A methionine on one helix of the target, an SCP2 domain-containing protein from an Acidimicrobiaceae bacterium, is the most crowded spot in this site: five residues of the starting nanobody converge on it. No binder here was made or tested, so every structure and binding effect is a prediction.

Target: MHSYRWYPPFLAGPGYRGWVSIYPFLSPSWIEQARAIHDEYKDRVDQPAESLRMNVTVTGAPFTDDLVLGHIDTTNGSVVPDDGHIDGPDVSVTLPYGLARQLLVEPLPENVMIAFMTGEIEVQGDITLMMSLQDLEASPEQQALAEEVVARLMAITE

Starting nanobody: QVQLVESGGGLVQTGGSLRLSCAASGRISSSYLIGWFRQAPGKEREFVSSIIWGSGRTFYANSVKGRFTISRDNAKNTVYLQMNSLKAEDTAVYYCAANDLRYPTSSRDYSSFYWGQGTQVTVSS

The predicted pose of the binder on its target:
């Protein structure tokens, strides 16, 4: 069964109008759509100043009894989430599903650091590399692109 | 490798101010996170505020935002916590803590943190 969300044309910002397919965050279909969205921006988004190879483990996802395993590897460009863990990551992060979803909406460095300090996320490895995605001094144009991508991701997230 | 010594605790009335100091021994690299936790009797230790040594970027728990300010003095190897508009709920032992963010860490039990001895802050009405 496929879920949809209505975006009225006269109230919606650029990019989404009418009935839009939505998917559970981090489900296989969501991942497919998230990668497609990122691909639309790959030639316009600057590469991060430092590379990051990070494994992510999400607990308690509502669509599976298993852990959701993923990784982010910026050595090939901007942040592109992908399935499964990789060997030899710089950092590994474990967090509950609800928090992972919240950090998609508002990935401010304050939220991540506070989650680390309070023990809400488990981190093994070099945290300074993880923070490189949050400390980028992006131009106003690059910041606007990042906000646009997040808005499109949220529009398809159940 | 890093020793932390807190000072500046004491008794203060509600609405008052107090400034805590945390002197670090040894060289503090730019990747260190130094900050404050507190623990009241019968409660779990809770995060208060922290600062990244190199960048000066600061972080605050919601309960202290707007009232507490963390800062550092590079020459003195010291971190300060300026506490204003103090409330009875701020009564606790305040601990300075430090962690080098470049080395493998675990946030589960704070085992990779260096800790000071603590300094008592008591806010009376």
């Amino acid at each position: 069964m496929h879920s949809y969300r209505w975006y009225p044309p006269f109230l919606a910002g650029p990019g989404y109008r009418g009935w839009v397919s939505i998917y559970p965050f981090l489900s296989p279909s969501w991942i497919e759509q998230a990668r497609a969205i990122h691909d639309e921006y790959k030639d316009r988004v600057d590469q991060p100043a430092e590379s990051l190879r990070m494994n992510v483990t999400v607990t308690g996802a509502p669509f599976t009894d298993d852990l959701v395993l993923g990784h982010i590897d910026t050595t090939n460009g901007s942040v592109v989430p992908d399935d499964g863990h990789i060997d030899g990551p710089d950092v590994s992060v474990t967090l509950p599903y609800g928090l992972a979803r919240q950090l998609l909406v508002e990935p401010l460095p304050e939220n991540v650091m506070i989650a680390f300090m309070t023990g809400e996320i488990e981190v093994q490895g070099d945290i300074t590399l993880m923070m490189s995605l949050q400390d980028l001094e992006a131009s106003p144009e690059q910041q606007a692109l990042a906000e646009e991508v997040v808005a499109r991701l949220m529009a398809i997230t159940e | 490798q890093v020793q932390l010594v807190e000072s500046g605790g004491g008794l203060v009335q509600t609405g008052g101010s107090l400034r805590l100091s945390c002197a670090a021994s040894g060289r503090i690299s730019s990747s260190y996170l130094i900050g404050w936790f507190r623990q009241a009797p019968g409660k779990e230790r809770e995060f208060v505020s922290s600062i990244i040594w190199g960048s000066g970027r600061t972080f605050y728990a919601n309960s202290v935002k707007g009232r507490f300010t963390i800062s550092r003095d590079n020459a003195k190897n010291t971190v300060y916590l300026q506490m204003n508009s103090l409330k009875a709920e701020d009564t606790a032992v305040y601990y300075c803590a430090a962690n080098d963010l470049r080395y493998p860490t675990s946030s589960r039990d704070y085992s990779s943190f260096y800790w000071g001895q603590g300094t008592q802050v008591t806010v009376s009405s």

Numbering runs sequentially along each chain, without an antibody scheme. The methionine is the target's Met117, beside Met113 and Phe116, and the binder's CDR3 loop follows the neighbouring strand and loops from Ile121 to Ile127. Below, mutated residues are always the binder's and their contact partners the target's.

## Variant 1

Are Arg57→Met in CDR2 and Pro104→Ala in CDR3 likely to make the binder stickier toward the target?

Prediction: Yes, likely stickier, and this becomes the running best.

Met57 gives up arginine's salt bridge to Asp135. Ala104, however, settles against Phe116 and Ile127 and forms a backbone hydrogen bond with Gly125, which proline only grazed. Unlike proline, alanine has a backbone NH to donate, which may help, though the two mutations cannot be separated.

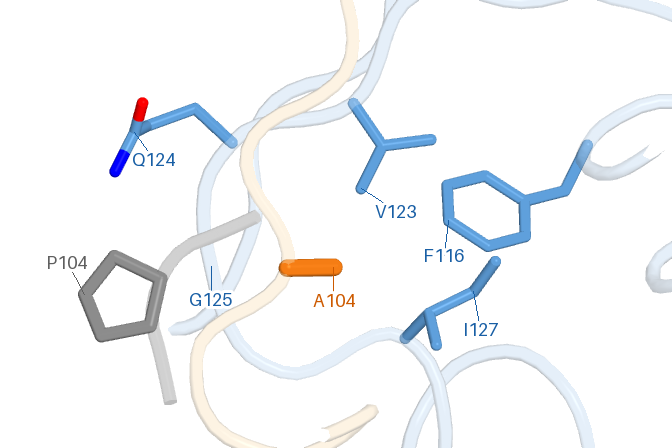
Pro104→Ala near target Phe116, Gly125 and Ile127, with the old side chain gray, the new one orange and target residues blue. In every panel, a dashed line is a polar contact in that particular model; the text goes by what most predictions agree on, which may be fewer bonds.

## Variant 2

How is binding affected by Leu101→Arg and Arg102→Thr in CDR3?

Prediction: Very negatively.

Leu101 lies against Met113, Ile127 and Thr128, and Arg102 forms a salt bridge with Asp126. The variant has no reliable pose to inspect, but it plausibly suffers from placing a charge on a greasy patch while removing a well-paired one.

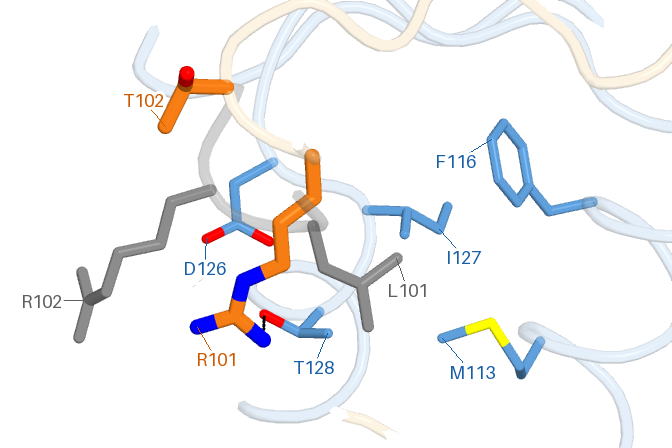
Leu101→Arg and Arg102→Thr near target Met113, Asp126 and Ile127.

## Variant 3

How does the variant with Tyr103→Arg and Ser106→Tyr in CDR3 fare against the running best?

Prediction: It fares worse.

Position 103 only brushes Gly125, before and after. Tyr106 keeps serine's backbone hydrogen bond with Val123 and adds contact with Glu122, so the contacts do not explain the decline.

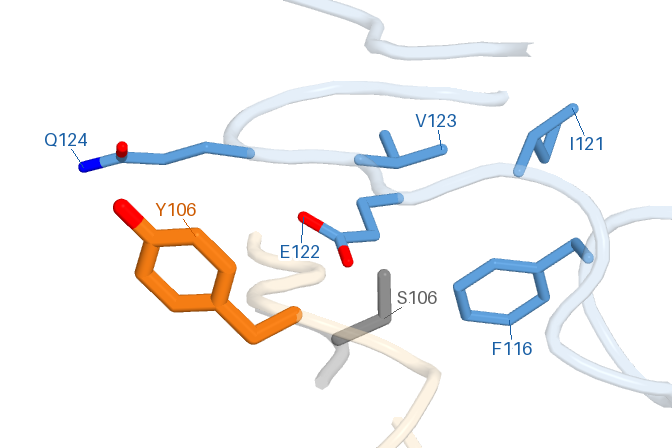
Ser106→Tyr near target Glu122 and Val123.

## Variant 4

In the model, do Phe59→Tyr in CDR2 and Leu101→Arg tighten or loosen the complex?

Prediction: They loosen it greatly.

Phe59 rests on Glu110 and Met113, but where its replacement sits is uncertain because the variant finds no dependable pose. Arg101 has now appeared twice with this result, making a charge beside Met113 and Ile127 the likelier cause.

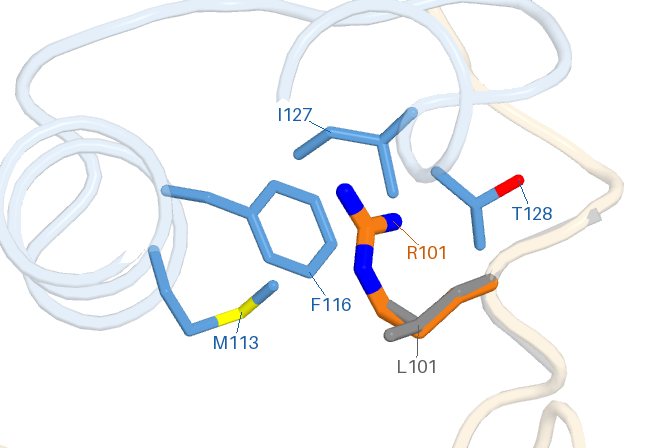
Leu101→Arg laid onto the earlier design's pose, near target Met113 and Ile127.

## Variant 5

Should Ser31→Asn in CDR1 and Ser106→Asn make the binder stickier?

Prediction: Yes, likely stickier, and both mutations carry forward.

Asn31 merely skims Thr128, where serine made no lasting contact. Ser106 bonded only with Val123, whereas Asn106 hydrogen-bonds to the backbones of Phe116, Ile121 and Val123 and leans on Phe116. Its amide can both donate and accept hydrogen bonds, which seems to suit this exposed backbone.

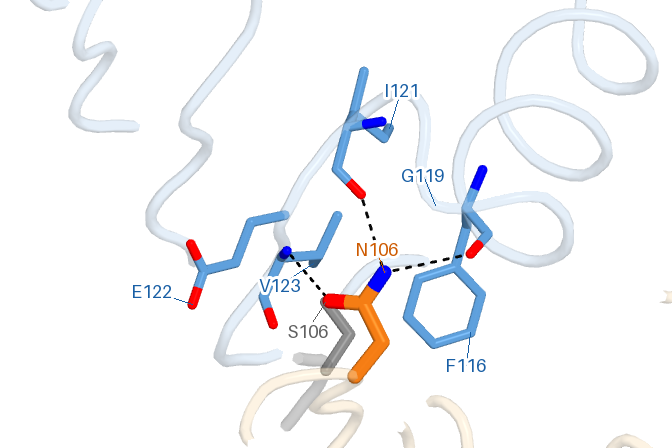
Ser106→Asn near target Phe116, Ile121 and Val123.

## Variant 6

What do Phe59→Val and, in CDR3, Asn99→His do to binding?

Prediction: They affect it positively, giving a new running best.

Val59 keeps phenylalanine's contacts with Glu110 and Met113, and the binder's nearby Met57 now reaches Met113 too. His99 rests against Phe116, which asparagine hardly reached. More room at 59, a ring at 99 or both could be responsible.

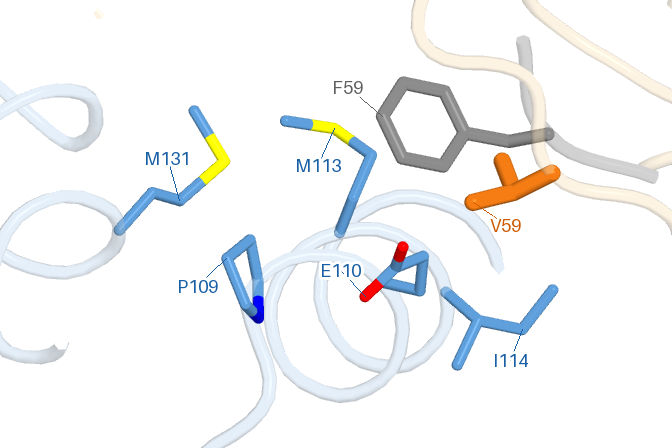
Phe59→Val near target Glu110 and Met113.

## Variant 7

How does a variant with Leu33→Ala in CDR1 and Ala104→Val compare with the running best?

Prediction: It fares worse.

Leu33 covers Met113 and Met117, which the shorter alanine scarcely reaches. Val104 keeps Phe116 and the Gly125 bond but trades Ile127 for Val123, while the binder's Tyr110 loses some contacts. Thinner hydrophobic cover and crowding at 104 may both contribute.

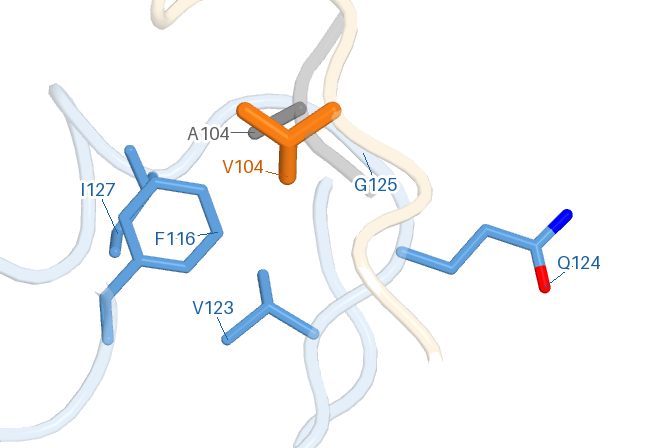
Ala104→Val near target Phe116, Val123 and Ile127.

## Variant 8

Does the modelled complex tighten or loosen with Leu33→Pro and, in CDR3, Phe113→Val?

Prediction: It loosens considerably.

Pro33 still meets both methionines and adds Phe116, but the whole pose shifts. The binder's Phe113 lay against Phe116 and Met117, while valine makes no lasting contact. Losing that ring probably matters, though proline may also distort CDR1.

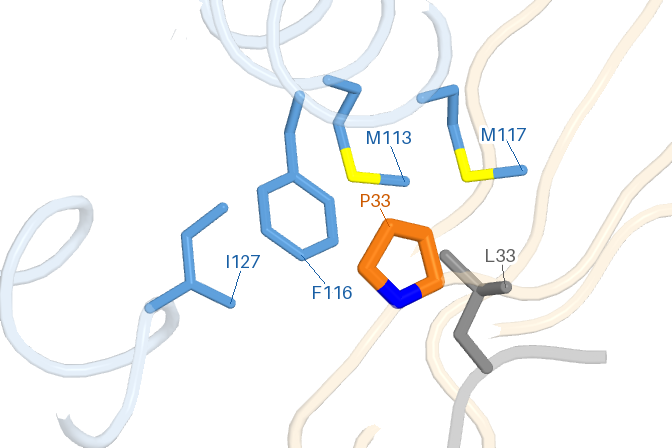
Leu33→Pro near target Met113, Phe116 and Met117.

## Variant 9

Is the binder likely to be stickier with Met57→Tyr and Asn106→Leu?

Prediction: No, likely far less sticky.

In the running best, Met57 spans Pro109, Glu110 and Met113. Tyrosine keeps Pro109 and bonds to the Glu110 backbone but leaves Met113. Leu106 retains only the backbone bond with Val123: although close to asparagine in size, it has no polar group to reach Phe116 and Ile121.

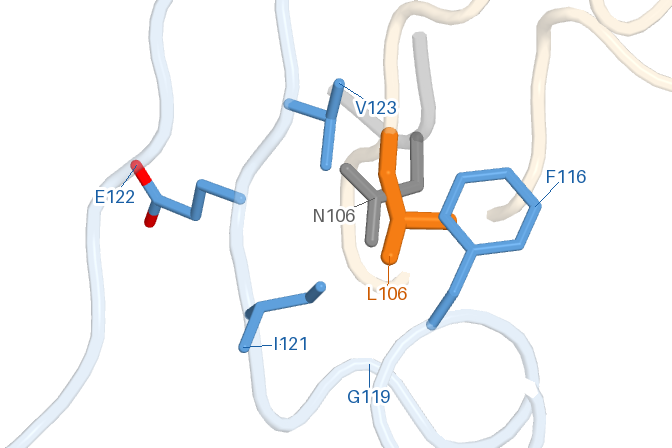
Asn106→Leu near target Phe116, Ile121 and Val123.

## Variant 10

How does binding respond to His99→Arg and Phe113→Leu?

Prediction: Very negatively.

Arg99 touches Phe116 as histidine did. Leu113, like valine before it, loses hold of Phe116 and Met117. Hydrophobicity alone appears insufficient here without phenylalanine's reach and flat face, although the new charge at 99 could share the blame.

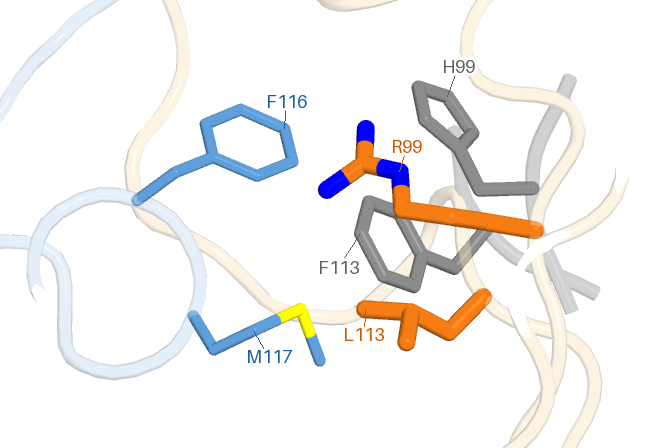
His99→Arg and Phe113→Leu near target Phe116 and Met117.

## Variant 11

How does the Leu101→Asn and Ala104→Thr variant fare against the running best?

Prediction: It fares worse.

Asn101 keeps Ile127 and its backbone bond but loses Met113. Thr104 adds a hydrogen bond to Gly125 yet, like valine, exchanges Ile127 for Val123. The binder's Asn106 also loses its bonds to Phe116 and Ile121, suggesting that the mutations nudge the loop out of place.

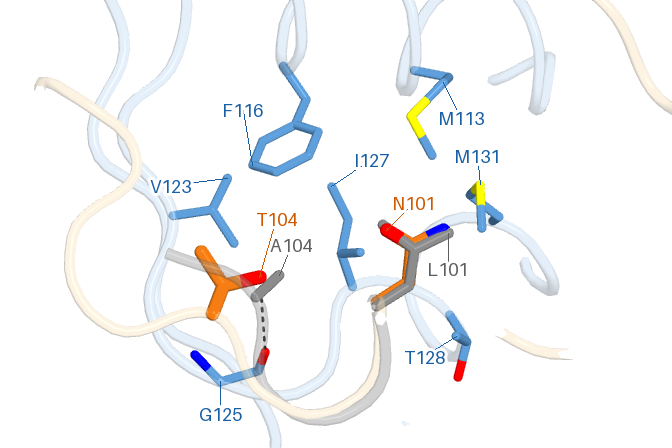
Leu101→Asn and Ala104→Thr near target Met113, Phe116, Gly125 and Ile127.

## Variant 12

In the model, do Val59→Phe and Asn106→Phe tighten or loosen the complex?

Prediction: They loosen it greatly.

The restored Phe59 adds contact with Ile114, but the binder's Met57 comes away from Pro109, Glu110 and Met113. Phe106 lies against Gly119 and Glu122 and keeps only the Val123 hydrogen bond. The new packing seems a poor exchange for what is lost.

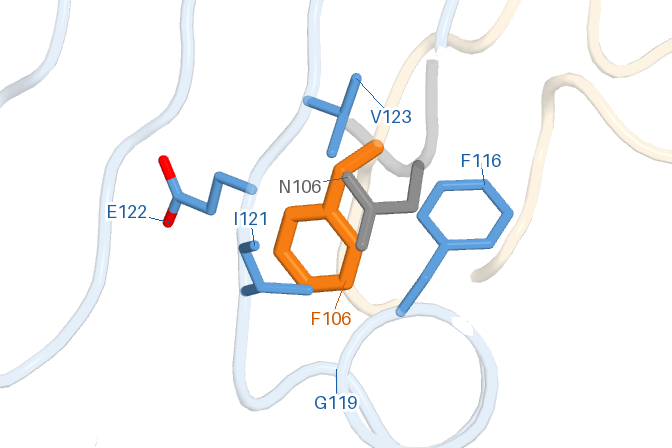
Asn106→Phe near target Gly119, Glu122 and Val123.

## Variant 13

Are Leu101→Tyr and Asn106→Ser likely to make the binder stickier?

Prediction: No, likely much less sticky.

No trustworthy pose emerges, so any explanation is tentative. Tyrosine may be too bulky for leucine's place against Met113 and Ile127, and serine, in earlier designs, made just one of asparagine's three hydrogen bonds.

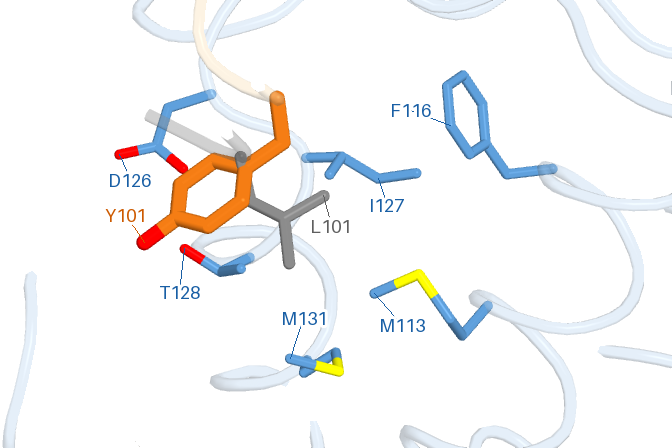
Leu101→Tyr near target Met113 and Ile127.

## Variant 14

How is binding affected by Asn106→Ile and Tyr110→Ile in CDR3?

Prediction: Very negatively.

Ile106 only grazes Val123, with none of asparagine's hydrogen bonds. Tyr110 lay on Met117 and bonded to the backbones of Phe116, Met117 and Gly119, whereas Ile110 holds nothing steadily. Two attachments to the same part of the target vanish together.

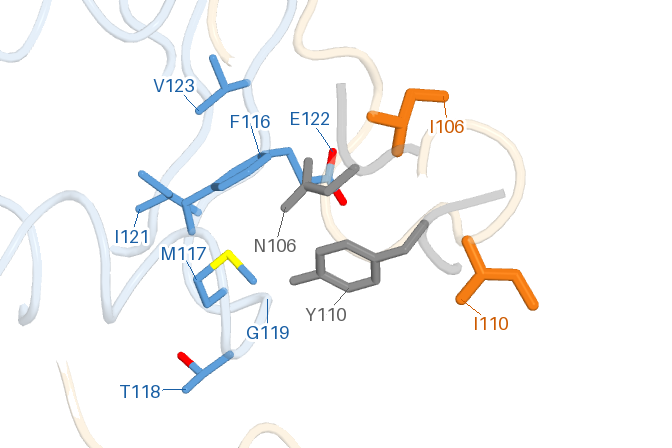
Asn106→Ile and Tyr110→Ile near target Phe116, Met117, Gly119 and Val123.

## Variant 15

How does a variant with Ala104→Gln and Phe113→Val compare with the running best?

Prediction: It fares far worse.

The model cannot place this binder with confidence. Glutamine is probably too long and polar for alanine's niche against Phe116 and Ile127, and valine at 113 has already failed once to replace phenylalanine's contacts.

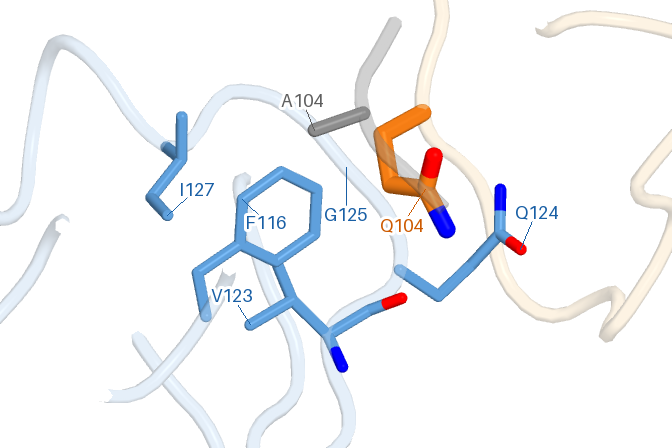
Ala104→Gln laid onto the earlier design's pose, near target Phe116 and Ile127.

## Variant 16

Do Ile52→Val in CDR2 and Tyr110→Phe tighten or loosen the modelled complex?

Prediction: Neither; it is about unchanged, and the running best stays.

Val52 loses isoleucine's contact with Met131 and just brushes Met113. Phe110, lacking a hydroxyl, drops tyrosine's hydrogen bonds but stays on Met117. The ring therefore seems to matter more than those bonds.

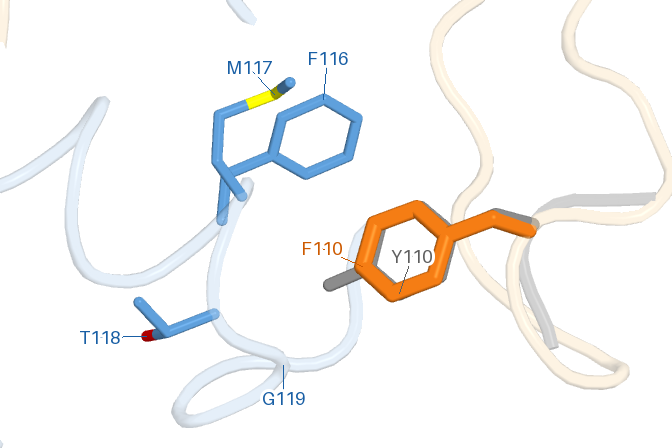
Tyr110→Phe near target Phe116, Met117 and Gly119.

## What the target wants

The overall best is variant 6, carrying Ser31→Asn, Arg57→Met, Phe59→Val, Asn99→His, Pro104→Ala and Ser106→Asn. It is predicted to bind far better than the start, with a confidently modelled interface.

Final nanobody: QVQLVESGGGLVQTGGSLRLSCAASGRISSNYLIGWFRQAPGKEREFVSSIIWGSGMTVYANSVKGRFTISRDNAKNTVYLQMNSLKAEDTAVYYCAAHDLRYATNSRDYSSFYWGQGTQVTVSS

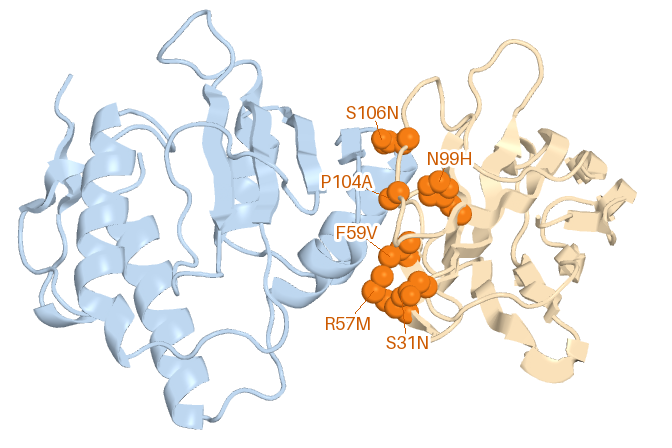
The whole final complex, with the target pale blue, the binder pale orange and side chains that differ from the start as orange spheres.

The predictions favor hydrophobic cover over the target's Met113, Phe116 and Met117. The binder supplies it with Leu33, framework Phe37 and Phe47, Met57, Val59 and His99, together with aromatic rings at 110 and 113.

Along the target's Ile121 to Ile127, they favor a closely fitted CDR3: leucine at 101, a small alanine at 104, and asparagine at 106 to hydrogen-bond with exposed backbone. The binder's Arg102 adds a salt bridge to the target's Asp126.

Because every mutation came paired, individual effects remain inferences. The patterns argue against charged, polar or bulky replacements at binder position 101, growth at 104, hydrophobic or aromatic side chains at 106, shrinking Leu33, and removing the ring at 110 or 113.